# Fitting a minibinder to an HMG box protein

The surface covered by this 63-residue minibinder was a largely helical patch of an HMG box domain-containing protein from Rhizophagus irregularis. It offered tryptophan, proline and methionine side chains for packing, interspersed with polar and charged groups.

Target sequence: MSDDITERVNEDNDTQVEKIISEINIHELFHVGNVKKVIESKNRNPSEEIGSWKLFNKVFKDVCPNYDNIEPMIISRVKTKIWESASANQKSIYATYSQNHNEEIRKIFPGVCPSA

Starting binder sequence: MSKKEQEVRKLQIMNYFAMEAEVYSKDSKERKRYEEARKKVKKSTDFEEILKEYEAVNKEFDN

Folding the sequences together gives this model.
Amino acid sequence: MSDDITERVNEDNDTQVEKIISEINIHELFHVGNVKKVIESKNRNPSEEIGSWKLFNKVFKDVCPNYDNIEPMIISRVKTKIWESASANQKSIYATYSQNHNEEIRKIFPGVCPSA
Amino acid sequence: MSKKEQEVRKLQIMNYFAMEAEVYSKDSKERKRYEEARKKVKKSTDFEEILKEYEAVNKEFDN
Repeated sequence: MSDDITERVNEDNDTQVEKIISEINIHELFHVGNVKKVIESKNRNPSEEIGSWKLFNKVFKDVCPNYDNIEPMIISRVKTKIWESASANQKSIYATYSQNHNEEIRKIFPGVCPSA
Repeated sequence: MSKKEQEVRKLQIMNYFAMEAEVYSKDSKERKRYEEARKKVKKSTDFEEILKEYEAVNKEFDN
């Protein structure tokens, strides 16, 4: 059951979410080159599996303007809204690259449990 | 921050954890961590503890 303060905060957050979405280059977010860059990045542990959502989070961080100045819960709402409206082909980029990387890790480090 | 504002913030943090948990696979360690965090925040009456959990989760996931 919402009160007036909760309703006003939600409306302000919705406006901020839509503004940030309008600033995101969706083509860059679902570009295979950018996904490959994250997987191959020197800043991540190359022996660590990475699930498709974590992979999306990392690419989003690279693509989103002023990411470090946006509160994480607002970022989460933006990412979720973009992901929910994304096509199956767009989502498959992340699923495919995650799966391929994780299968390669399992060959190198047998017995490690896969990440989701 | 007033006590009412703290309660709104607490609910926002709980909802954030719930929303993040839902995007991970049912038995994943990530989903379990977000669900654990949400439960800890729900039980807490100490706003500083709530903010510390929010910060800890965000650091852990590099959010």

All structures and binding effects were computed rather than measured.

The binder's first helix reached from target D3 and I5, across M73 and S76, to W53. Its second helix met target K54, and its third lay against target E71, P72 and M73. Each variant was built on and compared with the baseline, the best design up to that point.

## Contacts along the first and third helices

According to the structural model, V23->I with N58->Y decreased binding to the target. Binder position 23, in helix 1, still rested on target W53, and position 58, in helix 3, on target P72. However, binder Y16 lost its contact with target P72, as did binder Y24 with target K54. The added bulk may have disturbed neighboring packing.

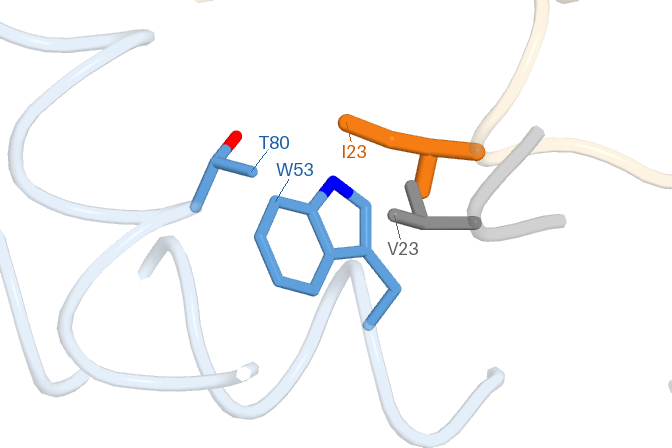
V23->I near target W53 and T80, with the old side chain gray, the new one orange and target residues blue. The close-ups each come from a single predicted structure, whose polar contacts are dashed; the description keeps to bonds found in a majority of the models.

The variant with V8->I and N63->D was predicted to be affinity-lowering. In helix 1, binder V8 had only grazed target I5, T6 and V9, whereas isoleucine packed against I5 and V9. At the binder's tail, D63 exchanged faint contacts with target Y67 and P72 for a salt bridge to K58. These gains apparently did not suffice, and binder Y24 again left target K54.

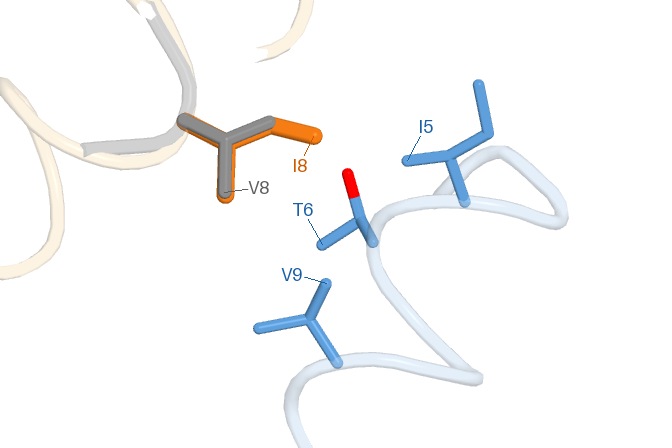
V8->I near target I5, T6 and V9.

Given S25->V, the binder was expected to bind about as well as before. Neither side chain at this loop position held a steady contact with the target, so the added hydrophobic surface presumably found no partner. The baseline was kept.

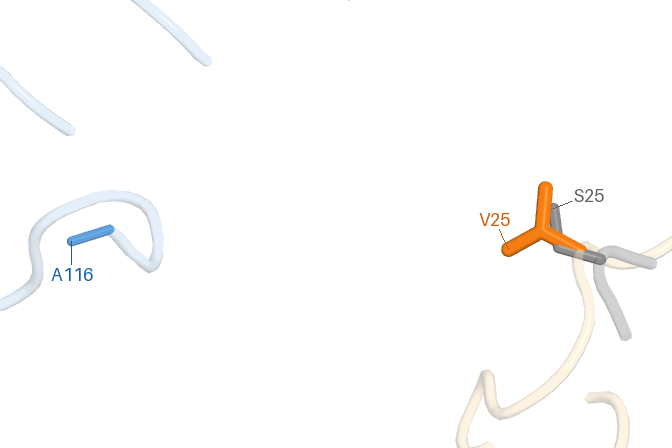
S25->V shown with target A116.

When it came to I13->Y with S25->L, predicted binding got worse. In helix 1, Y13 turned a glancing contact with target M73 into packing, while binder L25 remained unengaged. Binder Y54 gained contact with target P72, but binder R9 lost its salt bridge to target E71, possibly the costlier change.

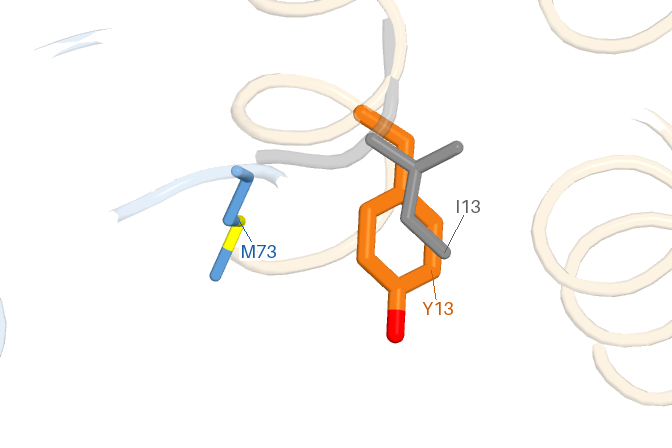
I13->Y beside target M73.

Modeling suggested that, upon Q12->K and S25->T, the binder lost affinity. The longer lysine in helix 1 kept glutamine's contact with target M73 and also reached target V9, packing against it and hydrogen bonding to its backbone. Binder T25 found no stable partner. Binder Y24 separated from target K54, which may have outweighed the new contacts.

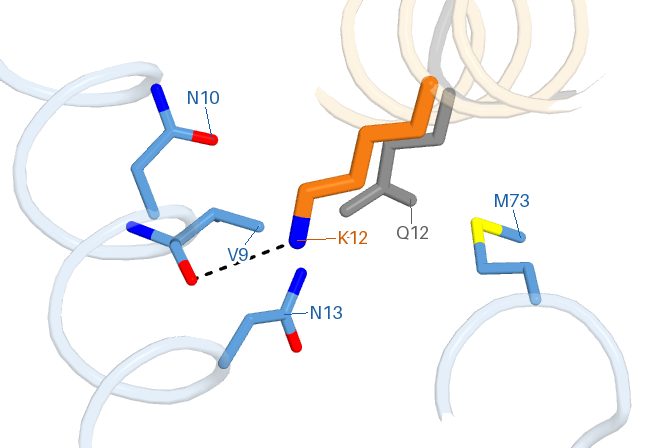
Q12->K among target V9, N10, N13 and M73.

The computed consequence of R9->N with I13->V was greatly weakened binding. Both mutations shortened helix 1 side chains. The arginine's salt bridge to target E71 disappeared, both new residues merely brushed target M73, and binder Q12 stopped packing there. Lost charge and reach offered a plausible explanation, although neither mutation was tested alone.

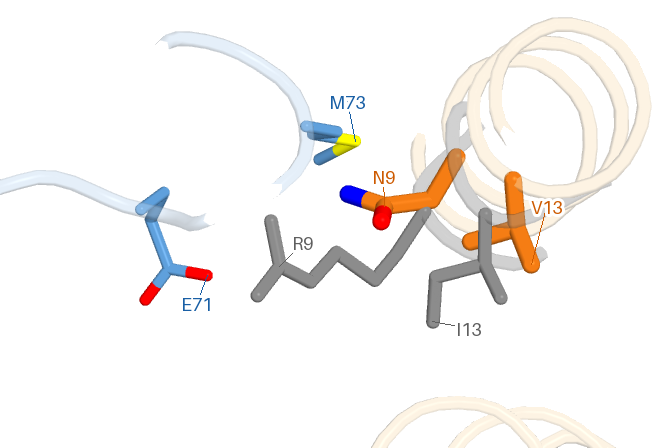
R9->N and I13->V near target E71 and M73.

## The charged edges of the site

According to the model, N58->D sharply decreased binding. Aspartate resembles asparagine in shape and still sat against target P72, but binder Y54 lost its hydrogen bond to target E71 while gaining contact with P72. Binder Y24 and E30 also stopped packing against target K54. A negative charge was probably a poor match for a nonpolar proline next to a glutamate.

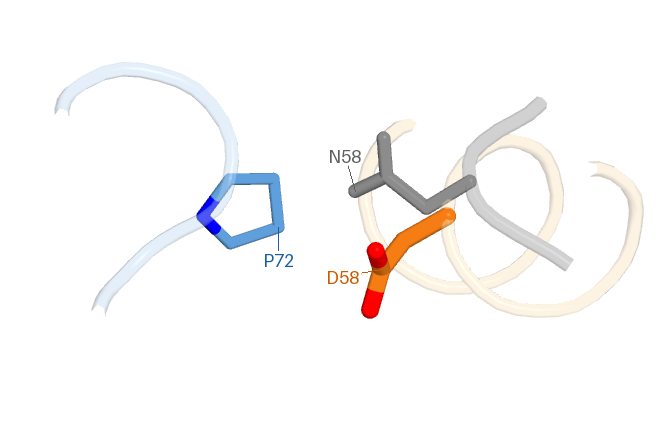
N58->D beside target P72.

Variant E30->P was classed by the model as strongly affinity-lowering. In helix 2, the glutamate had both packed against target K54 and paired with its charge. Proline did neither, and binder Y24 lost its hold on the same lysine. Lacking a backbone amide hydrogen, proline might also have unsettled the helix.

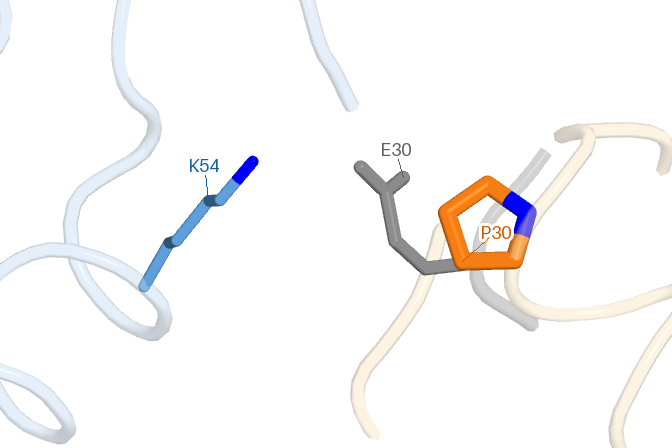
E30->P near target K54.

With K4->R, the binder was predicted to bind much as before. Near the start of helix 1, arginine reproduced lysine's salt bridge to target D3 and its packing against target I5. Either long, positive side chain seemed adequate, and the baseline retained lysine.

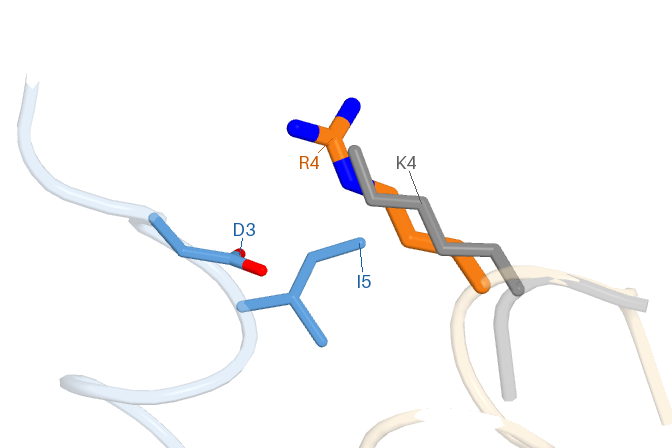
K4->R beside target D3 and I5.

## The center of the interface and its surroundings

As for Q12->N with E20->Y, modeled binding became far worse. In helix 1, Q12 had contacted target M73, while binder E20 had hydrogen bonded to target W53 and S76. The variant could not be placed reliably, leaving its contacts unknown. A bulky ring may have been unable to replace the carboxylate's polar interactions.

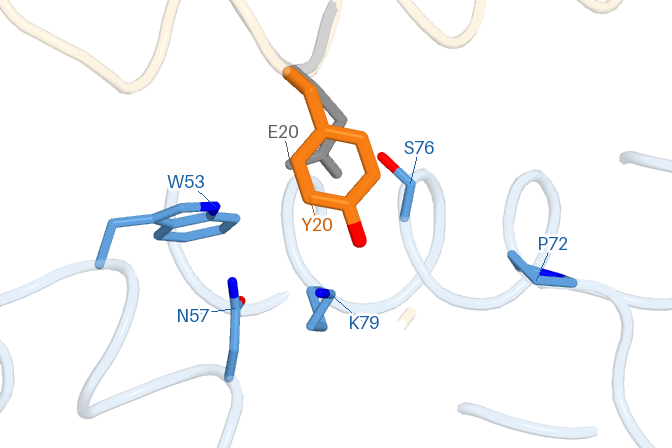
E20->Y overlaid on the baseline pose, with target W53, N57, P72, S76 and K79.

Modeling suggested that, upon Y16->N, the binder lost affinity. This helix 1 tyrosine had spanned target P72, M73 and S76. Asparagine kept the M73 contact and hydrogen bonded to S76, but no longer covered P72, and the binder shifted. A small polar group appeared to be a poor substitute for the broad ring.

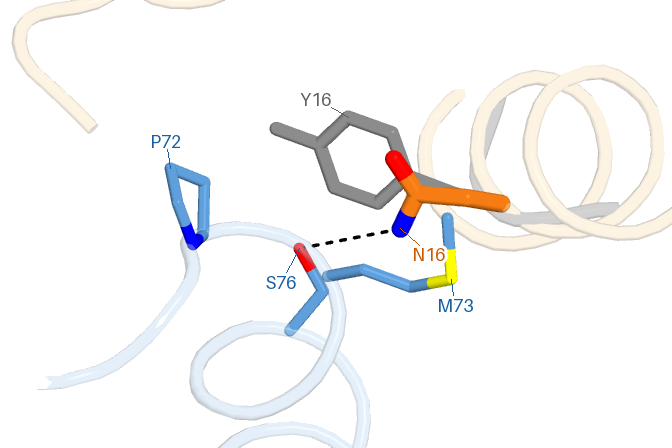
Y16->N near target P72, M73 and S76.

The predicted consequence of Y54->R was much weaker binding. From helix 3, tyrosine had packed against target E71 and M73 while hydrogen bonding to E71 and the M73 backbone. No dependable arrangement emerged for arginine. Although its charge complemented the glutamate, it probably could not reproduce the fit of the ring and hydroxyl.

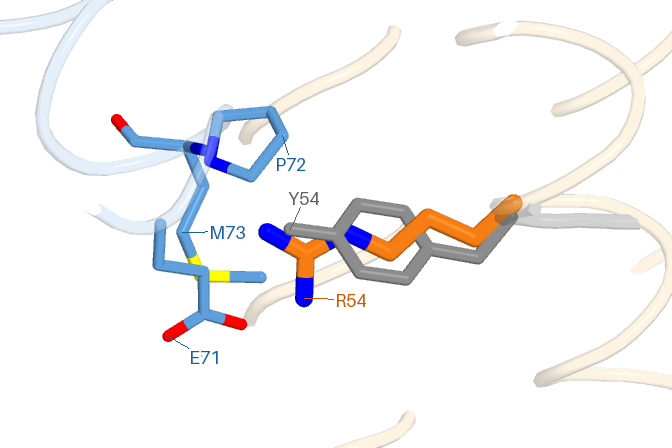
Y54->R overlaid on the baseline pose, with target E71, P72 and M73.

According to the structural model, Y16->S with E20->Y greatly decreased binding. The pair removed both the ring that covered target P72, M73 and S76 and the carboxylate that bonded to target W53 and S76. The binder's placement became uncertain, as in the other variant containing E20->Y, but neither variant isolated that mutation.

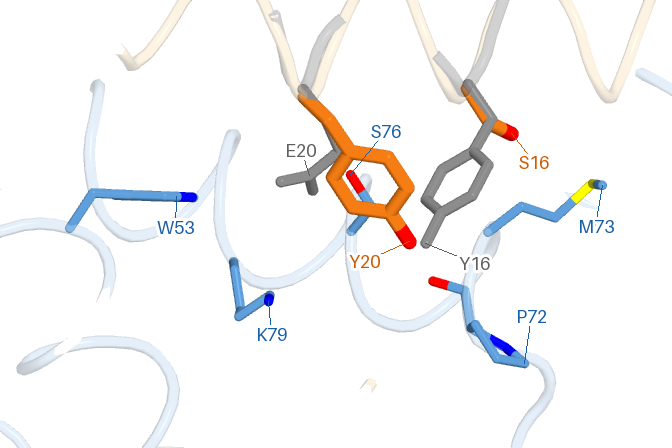
E20->Y and Y16->S overlaid on the baseline pose, with target W53, P72, M73, S76 and K79.

The variant combining S28->D and N58->H was computed to be strongly affinity-lowering. Binder loop position 28 made no lasting contact either way, and H58 still met target P72, now joined by binder Y54. Binder D62 gained a hydrogen bond to target Y67 but approached the like-charged D68, while binder Y24 lost target K54. Repulsion and lost packing may both have contributed.

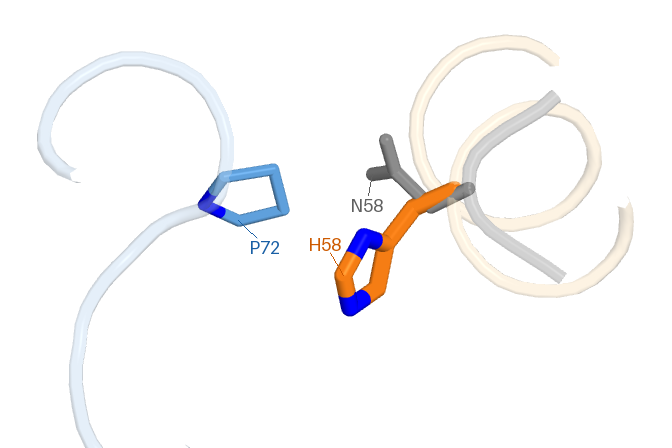
N58->H beside target P72.

Given V23->I alone, the binder was expected to bind essentially no differently, and the mutation was not kept. Isoleucine rested on target W53 just as valine had. This pointed to N58->Y as the likelier cause of the first variant's decline.

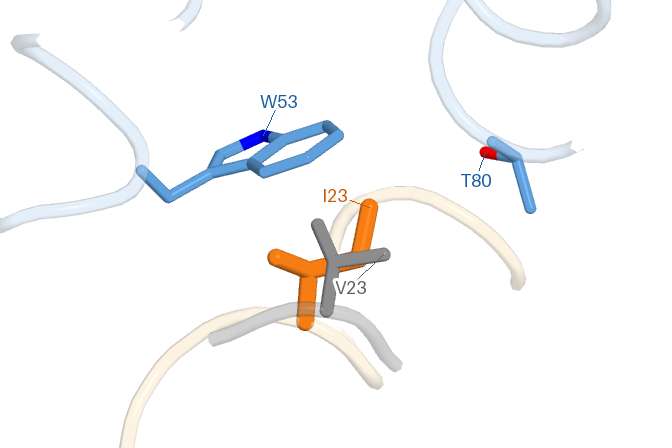
V23->I near target W53 and T80.

When it came to A37->G, predicted binding stayed about where it was. Neither residue at this helix 2 position engaged the target, and glycine's greater flexibility had no evident effect. The starting design remained the baseline.

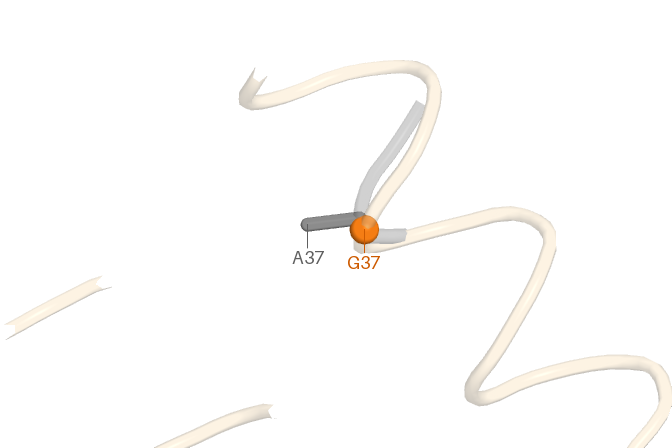
A37->G, with no target residue close enough to be drawn.

## The patches around target M73 and W53

Modeling suggested that, upon R9->Y and E30->D, the binder gained affinity. In helix 1, tyrosine replaced the salt bridge to target E71 with a hydrogen bond and added packing against target M73. In helix 2, the shorter aspartate gave up packing on target K54 but preserved the salt bridge. Aromatic rings pair well with methionine, a possible source of the gain, though the two mutations' contributions were not separated. Both entered the new baseline.

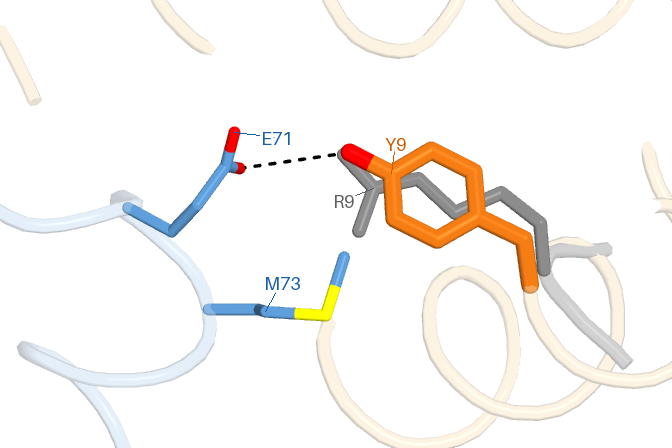
R9->Y beside target E71 and M73.

The modeled consequence of Y54->N on this baseline was weakened binding. The short asparagine lost tyrosine's hydrogen bonds to target E71 and the M73 backbone, along with its packing on M73. A new salt bridge between binder E20 and target K79 apparently could not compensate, and tyrosine was retained.

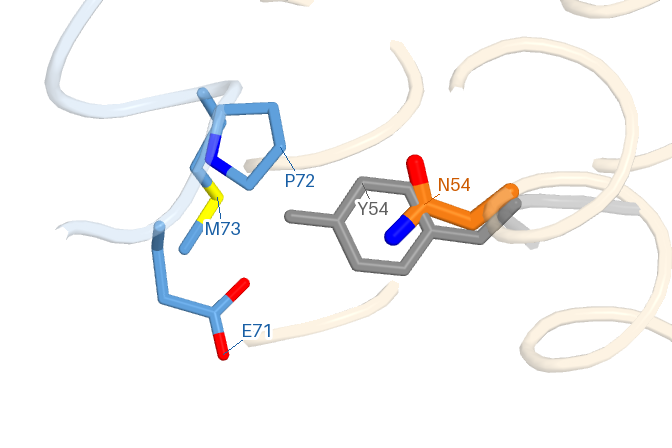
Y54->N near target E71, P72 and M73.

According to the structural model, V23->M increased binding. Valine and isoleucine had packed only against target W53, whereas the longer, flexible methionine also reached target W83, suggesting that reach mattered more than simply adding a carbon. Binder E20 gained a salt bridge to target K79 and binder Y24 a hydrogen bond to target N57, although binder V8 lost contact with target V9. The mutation was carried forward.

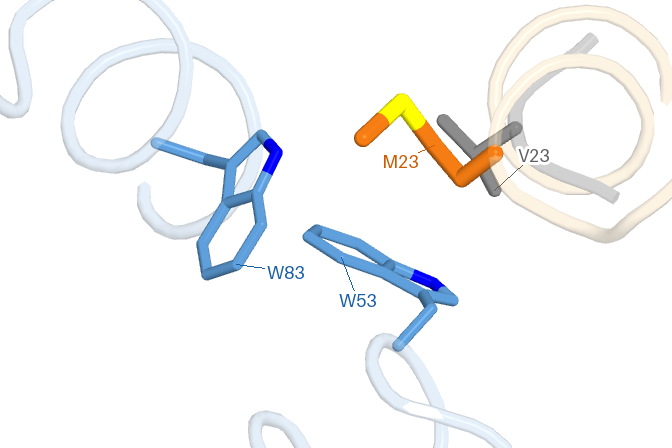
V23->M beside target W53 and W83.

## The interface as a whole

The best design combined R9->Y, V23->M and E30->D. It was predicted to bind far better than the starting design, and its interface was modeled with confidence.

Final binder sequence: MSKKEQEVYKLQIMNYFAMEAEMYSKDSKDRKRYEEARKKVKKSTDFEEILKEYEAVNKEFDN

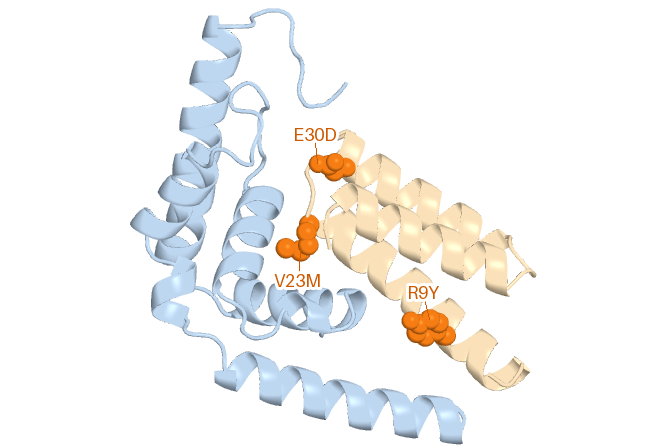
The final complex, with the target pale blue, the binder pale orange and the side chains from R9->Y, V23->M and E30->D as orange spheres.

The predictions favored tyrosines at binder positions 9, 16 and 54 around target M73, with those at 9 and 54 also hydrogen bonding to target E71. They favored a long, flexible hydrophobic residue at binder position 23, spanning target W53 and W83. Polar contacts completed the fit: binder E20 with target W53, S76 and K79, an acidic residue at 30 with target K54, and lysine or arginine at 4 with target D3. At binder position 58, beside target P72, asparagine fared better than every variant replacing it.

The predictions disfavored trading binder Y16 or Y54 for small polar residues, or placing arginine at 54, proline at 30 or aspartate at 58. Aromatic residues at 20 and 58 were also suspect, though tested only in paired mutations. Every variant that separated binder Y24 from target K54 had lower predicted affinity, so a new contact was best judged together with what it displaced.